Engineer: The target is a MerR family transcriptional regulator from Mycobacteriaceae: MSEYRLEDLARISGVSARNIRAYRERGLLDSPRRVGRSAYYGERHLAQLTAISQLLAKGFNSAHIAEFFAGLRSGKDLSEASGSTRRTGADQTHRRST
The starting binder is an antibody Fv: VH: EVKLLESGPGLVQPSQTLSLTCTVSGFSLTSYAVSWVRQPPGKGLEWIAAIWLNGSADYNSALKSRLSINRDTSKSQVFLKMNSLQTEDTAIYFCTRLSIIEPLPYWGPGTMVTVSS VL: DIQMTQSPPSLSASLGDKVTITCQASQDVGFLLAWYQQKPGKAPRQLIRYVSILTLGTPSRFSGSGSGRDFSFSISNVASEDIASYYCLQFNFPFTFGAGTKLEIK

Computed backbone of the complex, before any changes:
């Protein structure tokens, strides 16, 4: 299980720690897992930062990015339901850590 | 009501430059991207270019060296230019409204471009 | 760019049949896949986005499934108005269409 502290996530993603915090404050990036005072980020946060950076570079805003992540979650939920007959439901499917 | 309408020359000769215009209404070019898709007669769809919300552009890599896409947001117009036309560029050219969230939900009726001597 | 291999290139079906069309991506595109219907002489119409989400106005007899590289599109209870060509689109930029499947009714 690959987990990163904020400064390691920033180094690996190429996104500054300042910008990562700003994305968290705007609700674009999922909350980290906390162990005491320490915050840990995973592969899903890295994937989210990549998508956020690409969409921002094209002029998309926070609402667009949030809707994009919601669409991915809904598509995963329906596709994982037996034979694609279930309505969009549980929101567990976008999380990679399963 | 969202509408897109293509206009272009119809017939052009090989080696010439194609200039197409997409005129849009019902949305702002700074709020939605516009894409071009072409379809040769009897063949499938090929995405060729997009101009994003901030005016940056992306192109199909096989065509990139011959393409440019620009816009005039005040006139609600998007322009596609394709240099060095060949007969294989004969196609219906569509403009479409583009979002990464909802890709290509609105299309114009298309304009036929024939490249022939 | 990501290549999309769509099969079959054509289908012939009877009214009421179930038909299935597949698309395979040359690399993982996750859930960034949509399906389009194009009737002769018309612009394409989006039927499905994010693999399985029906676009507003798409009849419930249409469905999609898959993830990653392998995707399926099905029409249950095929009707005469379904005579069209069908295309997948991967939208994990840059965009790539499948080659299309022409559906005919016997």
């Amino acid at each position: 299980m690959s987990e990163y502290r904020l400064e390691d996530l920033a180094r690996i993603s190429g996104v500054s720690a300042r910008n990562i915090r700003a994305y968290r404050e705007r609700g674009l990036l999922d909350s980290p897992r906390r162990v005491g005072r320490s915050a840990y980020y995973g592969e899903r946060h890295l994937a989210q930062l990549t998508a956020i950076s690409q969409l921002l570079a094209k002029g998309f805003n926070s609402a667009h990015i949030a809707e994009f992540f919601a669409g991915l979650r809904s598509g995963k939920d329906l596709s994982e339901a037996s034979g694609s007959t279930r309505r969009t439901g549980a929101d567990q499917t976008h999380r990679r850590s399963t | 009501e969202v509408k897109l309408l293509e206009s272009g020359p119809g017939l052009v000769q090989p080696s010439q430059t194609l200039s197409l215009t997409c005129t849009v209404s019902g949305f702002s070019l700074t709020s939605y991207a516009v894409s071009w898709v072409r379809q040769p007669p009897g063949k499938g769809l090929e995405w060729i270019a997009a101009i994003w919300l901030n005016g940056s552009a992306d192109y199909n890599s096989a065509l990139k060296s011959r393409l440019s896409i620009n816009r005039d947001t005040s006139k609600s117009q998007v322009f596609l230019k394709m240099n060095s036309l060949q007969t294989e560029d004969t196609a219906i050219y569509f403009c479409t409204r583009l979002s990464i969230i909802e890709p290509l939900p609105y299309w114009g009726p298309g304009t036929m471009v024939t490249v022939s001597s | 760019d990501i290549q999309m291999t769509q099969s079959p290139p054509s289908l012939s079906a009877s009214l009421g049949d179930k038909v299935t069309i597949t698309c395979q991506a040359s690399q993982d595109v996750g859930f960034l896949l949509a399906w389009y219907q194009q009737k002769p002489g018309k612009a394409p119409r989006q039927l499905i986005r994010y693999v399985s989400i029906l676009t507003l106005g798409t009849p419930s007899r249409f469905s999609g499934s898959g993830s990653g590289r392998d995707f399926s599109f099905s029409i249950s209870n095929v009707a005469s108005e379904d005579i069209a060509s069908y295309y997948c689109l991967q939208f994990n930029f840059p965009f790539t269409f499948g080659a299309g499947t022409k559906l005919e009714i016997k």
Where do they meet?

Analyst: All structures and effects of edits here are inferred by computation, not measured. HC and LC mark the binder's heavy and light chains, each numbered sequentially; unmarked residues are the target's. The site is mostly helical. The HC loops cover Leu55 through Phe68, including the Gly59–Phe60 loop, and the LC covers Phe68 through Ser79.

Engineer: LC Tyr50 in CDR-L2 rests against Phe68, Gly71 and Leu72. Is LC Tyr50 to Asp predicted to engage the target more strongly?

Analyst: No, far less strongly, and no reliable pose emerges. A short, charged side chain probably cannot replace a ring on this nonpolar patch.

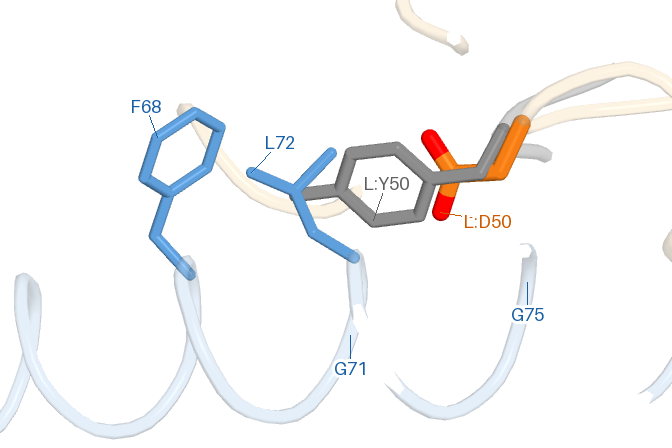
LC Tyr50 to Asp, with the old side chain gray, the new one orange, and target Phe68, Gly71, Leu72 and Gly75 blue. Only one of the repeated predictions is pictured each time, with dashes for its possible hydrogen bonds; some don't hold up in repeat predictions, and the text doesn't count them.

Engineer: One candidate combines HC Ser31 to Lys, HC Ser99 to Gly, LC Tyr50 to Asp and LC Ile53 to Thr. The serines graze His64 and Phe60 respectively, the tyrosine covers that patch, and the isoleucine meets Ser74 and Gly75. Does it gain or lose predicted affinity?

Analyst: It loses a great deal, and its placement is uncertain. LC Asp50 could explain that alone, so the others cannot be judged.

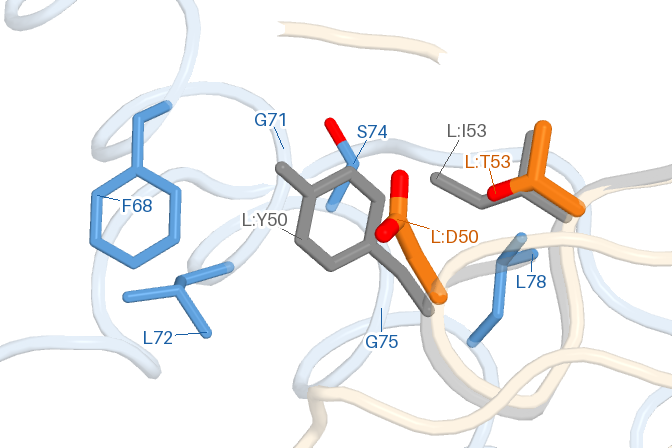
LC Tyr50 to Asp and LC Ile53 to Thr, overlaid on the earlier pose, near target Phe68, Leu72 and Ser74.

Engineer: LC Leu32 in CDR-L1 touches Phe68 and Leu72. LC Leu32 to Tyr would impair predicted recognition. True?

Analyst: True. There is no dependable pose to inspect, but the ring may be too bulky here.

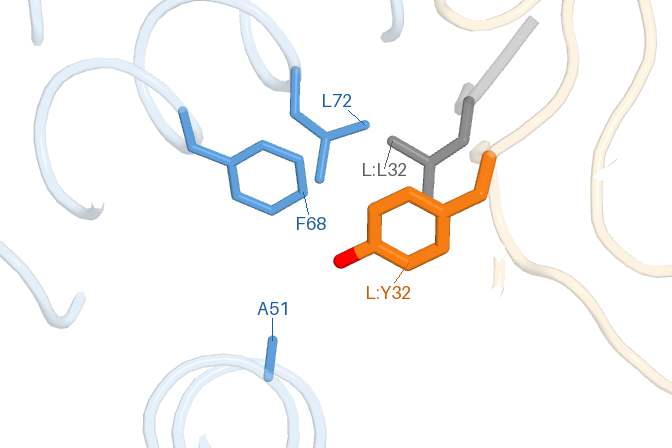
LC Leu32 to Tyr beside target Ala51, Phe68 and Leu72.

Engineer: Next door, LC Phe31 lies against Gly75 and Lys76. Does LC Phe31 to Met weaken the modelled interaction?

Analyst: No, it tightens, and this becomes the parent sequence, the one later edits build on. Methionine keeps both contacts, and LC Ser52 gains Ser79. A flexible nonpolar chain may fit the helix better than a ring.

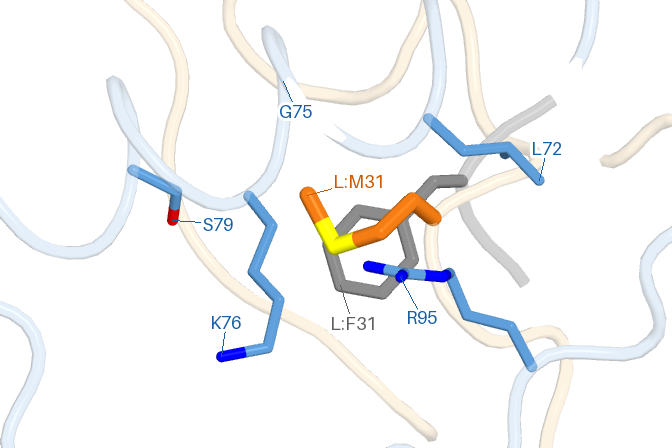
LC Phe31 to Met beside target Gly75, Lys76 and Ser79.

Engineer: HC Ile100 in CDR-H3 contacts Leu55, Phe60, His64 and Phe68. Is predicted binding worse after HC Ile100 to Tyr?

Analyst: Yes, it is worse. The pose shifts, and tyrosine trades His64 for Lys58. Its hydroxyl may be poorly accommodated among the nonpolar side chains.

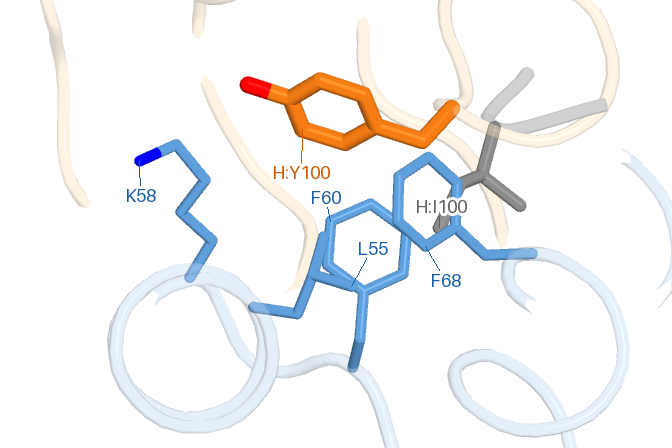
HC Ile100 to Tyr near target Leu55, Lys58, Phe60 and Phe68, with the old binder overlaid on the new pose.

Engineer: Compare HC Ile100 to Met, in that same cluster, with the parent sequence. Which is expected to bind more tightly?

Analyst: Neither; they look equivalent, so isoleucine stays. Methionine loses His64 but keeps Leu55, Phe60 and Phe68, suggesting that those hydrophobic contacts matter more.

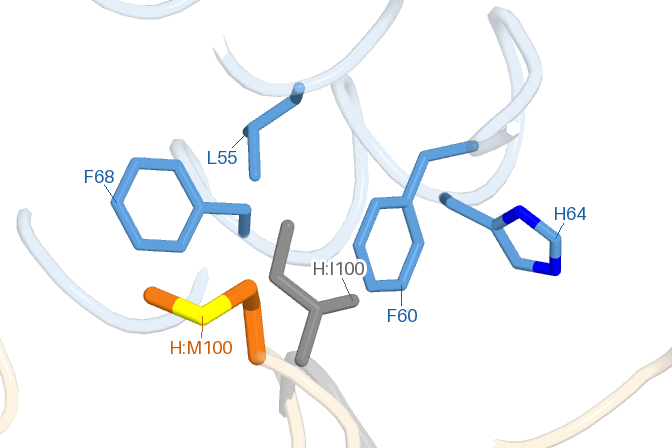
HC Ile100 to Met among target Leu55, Phe60, His64 and Phe68.

Engineer: Consider HC Trp52 to Gln, HC Asn54 to Glu, LC Leu32 to Gln and LC Ser52 to Tyr. In CDR-H2, the tryptophan touches Lys58 and Phe60, while the asparagine hydrogen-bonds to the Ala57 and Lys58 backbones. The leucine meets Phe68 and Leu72, and the serine bonds to Gly75's backbone. Will modelled engagement be stronger?

Analyst: No, far weaker, with no trustworthy pose. Lost packing and hydrogen bonds are plausible causes, but no single edit can be blamed.

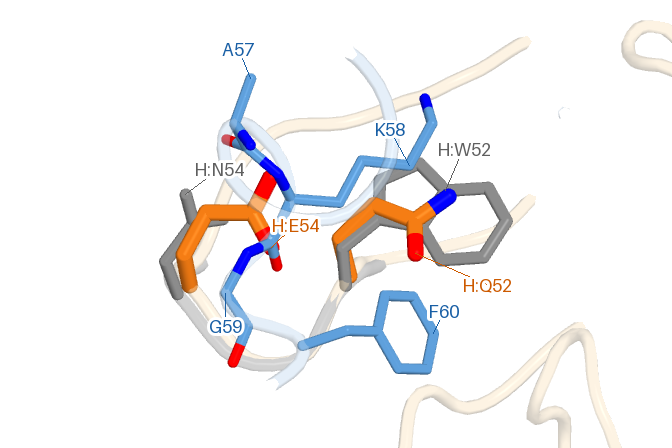
HC Asn54 to Glu and HC Trp52 to Gln, overlaid on the earlier pose, near target Ala57 through Phe60.

Engineer: Take HC Leu53 to Phe, LC Gly30 to Tyr, LC Leu32 to Arg and LC Phe93 to Tyr. HC Leu53 touches Gly59 and Phe60 and shares a backbone hydrogen bond with Lys58. Of the LC residues, only the leucine has steady contacts, with Phe68 and Leu72. Does computed affinity rise or fall?

Analyst: It falls sharply. In a different pose, HC Phe53 meets Leu55 and Phe60, LC Tyr30 reaches Ser13 and Gly14, and LC Arg32 hydrogen-bonds to Ser13 and Thr50. LC Tyr93 has no steady partner. Arginine may suit the original nonpolar patch poorly, though its effect is not isolated.

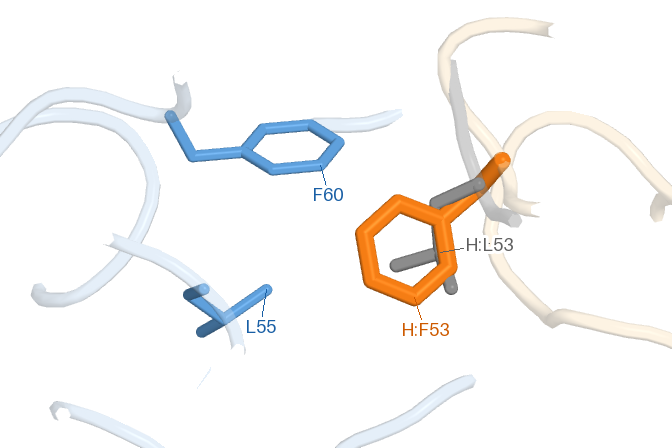
HC Leu53 to Phe near target Leu55 and Phe60, with the old binder overlaid on the new pose.

Engineer: LC Asp28 in CDR-L1 has no lasting target contact. LC Asp28 to Asn would impair predicted recognition. True?

Analyst: Not true; it stays steady, and the parent sequence stands. Asparagine also finds no lasting partner, so the charge seems unimportant.

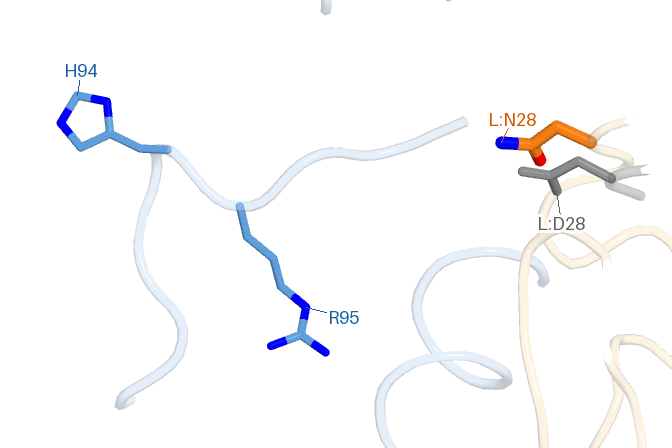
LC Asp28 to Asn with target His94 and Arg95.

Engineer: LC Met31 touches Gly75 and Lys76. Does LC Met31 to His weaken the computed interaction?

Analyst: Yes, greatly, leaving no reliable pose. Histidine is both more rigid than methionine and more polar than phenylalanine, which may explain why it trails both.

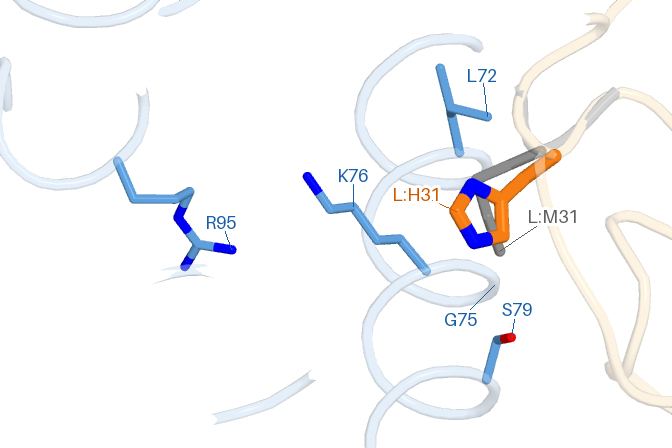
LC Met31 to His beside target Leu72, Gly75 and Lys76.

Engineer: Now combine HC Ile101 to Val, HC Glu102 to Pro and LC Leu32 to Thr. The isoleucine touches Glu67, the glutamate nothing consistently, and the leucine Phe68 and Leu72. Is this candidate predicted to bind worse than the parent sequence?

Analyst: No, better, and all three edits carry forward. HC Val101 and LC Thr32 touch Phe68, while HC Pro102 has no steady contact. LC Met31 gains Leu72, and LC Phe93 gains Leu55. Smaller side chains may let their neighbours settle closer, though the credit belongs to the set.

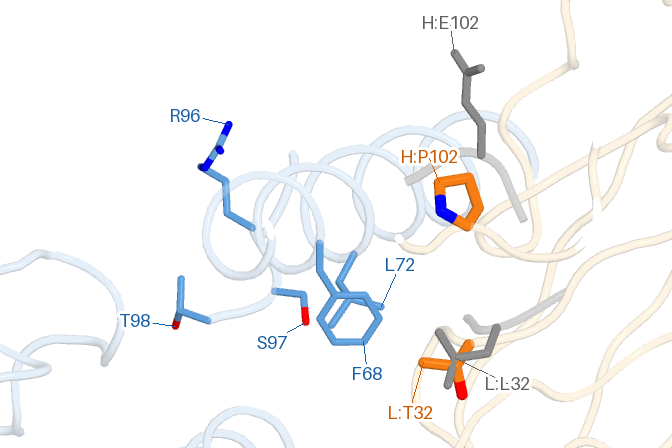
LC Leu32 to Thr and HC Glu102 to Pro with target Phe68, Leu72 and Arg96 through Thr98.

Engineer: Another candidate has HC Ser31 to Gly, HC Ile100 to Phe, HC Pro103 to Ile and LC Pro94 to Leu. Only the isoleucine has steady contacts, now Phe60 and His64. Which is predicted to bind more tightly, candidate or parent sequence?

Analyst: The candidate, which becomes the parent sequence. HC Phe100 meets Leu55, Lys58, Phe60 and Phe68; the other new residues make no steady contact. HC Val101 gains His64, and LC Phe93 exchanges Lys58 for Ala51 and Phe68. A ring without tyrosine's hydroxyl may suit the cluster, but altered loop shapes could also contribute.

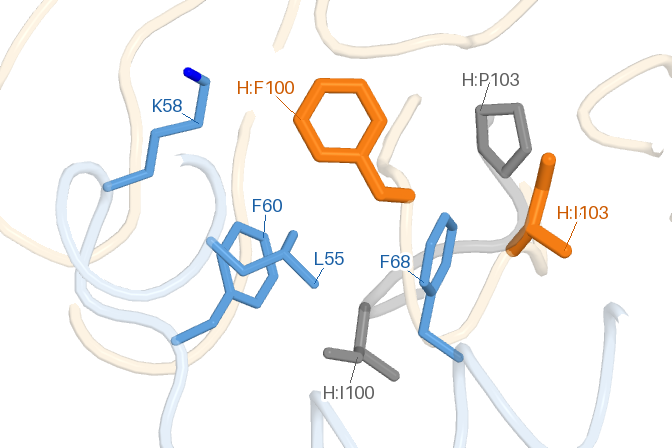
HC Ile100 to Phe and HC Pro103 to Ile with target Leu55, Lys58, Phe60 and Phe68, the old binder overlaid on the new pose.

Engineer: HC Asn54 bonds to the Ala57 and Lys58 backbones, HC Ser99 brushes Phe60, and LC Phe93 in CDR-L3 covers Ala51, Gln54, Leu55 and Phe68. Will HC Asn54 to Asp, HC Ser99 to Pro and LC Phe93 to Met together strengthen predicted engagement?

Analyst: No, they weaken it greatly. HC Asp54 keeps the Lys58 bond but loses Ala57, probably because its side chain cannot donate a hydrogen bond. HC Pro99 and LC Met93 lack steady contacts. HC Pro102 gains Glu67, but HC Phe100 loses Lys58 and HC Val101 loses Phe68. Any of the edits could be responsible.

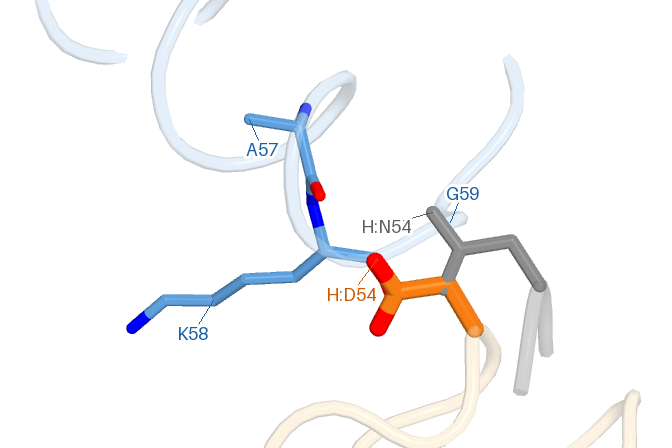
HC Asn54 to Asp beside target Ala57, Lys58 and Gly59.

Engineer: LC Asp28 still lacks a steady partner. Does LC Asp28 to Gln gain or lose computed affinity?

Analyst: Neither; it is about unchanged, so aspartate stays. Glutamine makes no lasting contact either.

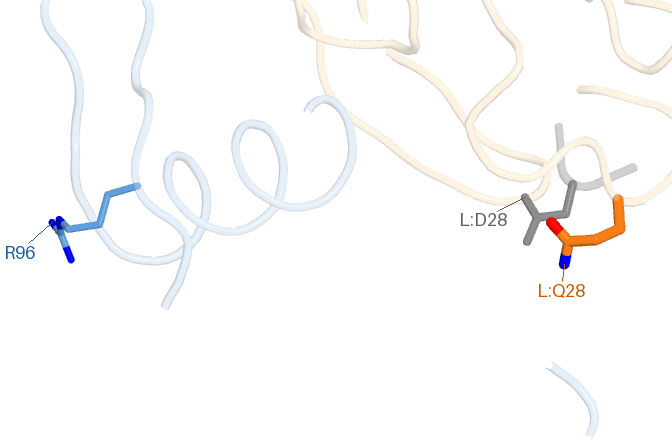
LC Asp28 to Gln with target Arg96.

Engineer: HC Asn54 to Leu, alone, replaces the residue bonded to Ala57 and Lys58. It would impair modelled recognition. True?

Analyst: True, severely. Leucine touches only Gly59, and both hydrogen bonds vanish. HC Phe100 gives up Leu55, Lys58 and Phe60 for His64, while HC Pro102 picks up Leu55 and Phe68. The asparagine's amide probably helps anchor the HC loops on the target.

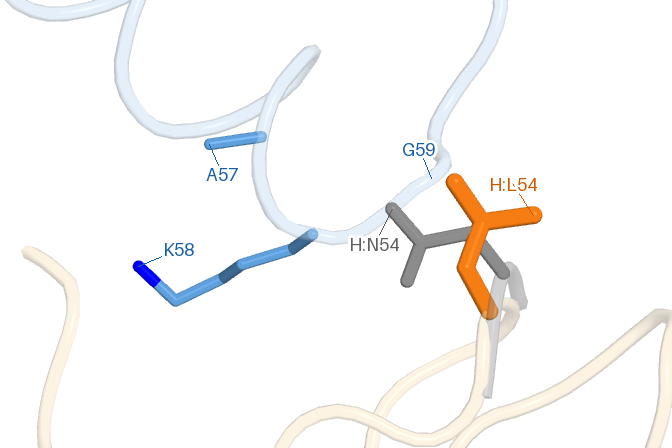
HC Asn54 to Leu beside target Ala57, Lys58 and Gly59.

Engineer: LC Thr32 touches Phe68. Does LC Thr32 to Leu weaken the predicted interaction?

Analyst: Yes, so threonine stays. Leucine regains Leu72, but LC Tyr50 loses Phe68 and HC Val101 loses Phe60. This isolates a benefit of threonine, whose smaller size probably leaves room for packing elsewhere.

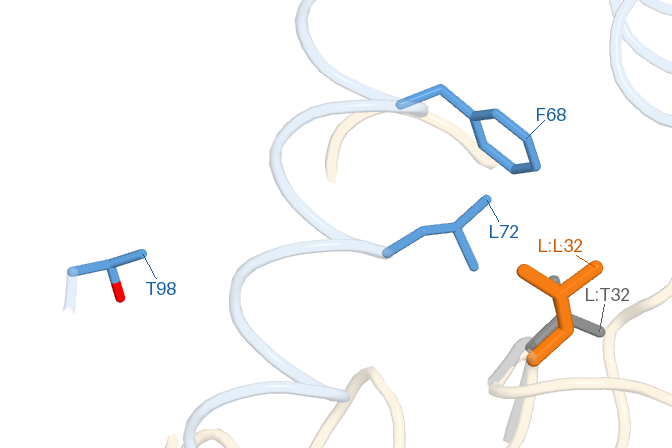
LC Thr32 to Leu with target Phe68, Leu72 and Thr98.

Engineer: Which design is best overall?

Analyst: The one carrying HC Gly31, Phe100, Val101, Pro102 and Ile103 with LC Met31, Thr32 and Leu94. Its interface is modelled with confidence, and it is predicted to bind far better than the start: VH: EVKLLESGPGLVQPSQTLSLTCTVSGFSLTGYAVSWVRQPPGKGLEWIAAIWLNGSADYNSALKSRLSINRDTSKSQVFLKMNSLQTEDTAIYFCTRLSFVPILPYWGPGTMVTVSS VL: DIQMTQSPPSLSASLGDKVTITCQASQDVGMTLAWYQQKPGKAPRQLIRYVSILTLGTPSRFSGSGSGRDFSFSISNVASEDIASYYCLQFNFLFTFGAGTKLEIK

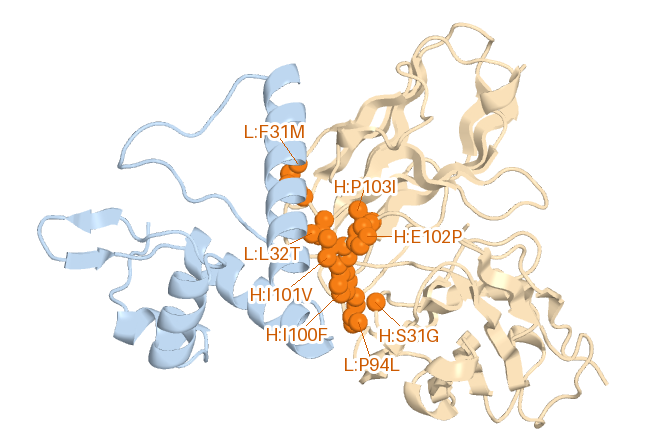
The final complex, with the target pale blue, the binder pale orange and side chains changed from the start as orange spheres.

Engineer: What does this target want from a binder?

Analyst: The predictions favor nonpolar cover over Leu55, Phe60, Phe68 and Leu72, supplied by HC Phe100, HC Val101, LC Tyr50 and LC Phe93, with flexible LC Met31 and small LC Thr32 alongside. They also favor a hydrogen-bond donor, HC Asn54, at Ala57's backbone. HC Trp52's packing, HC Asp58's salt bridge to Lys58 and LC Ser52's bond to Gly75 persist, though none is tested alone.

They disfavor aspartate in place of LC Tyr50, histidine for LC Met31, bulk at LC Thr32, tyrosine at HC position 100 and loss of the HC Asn54 amide.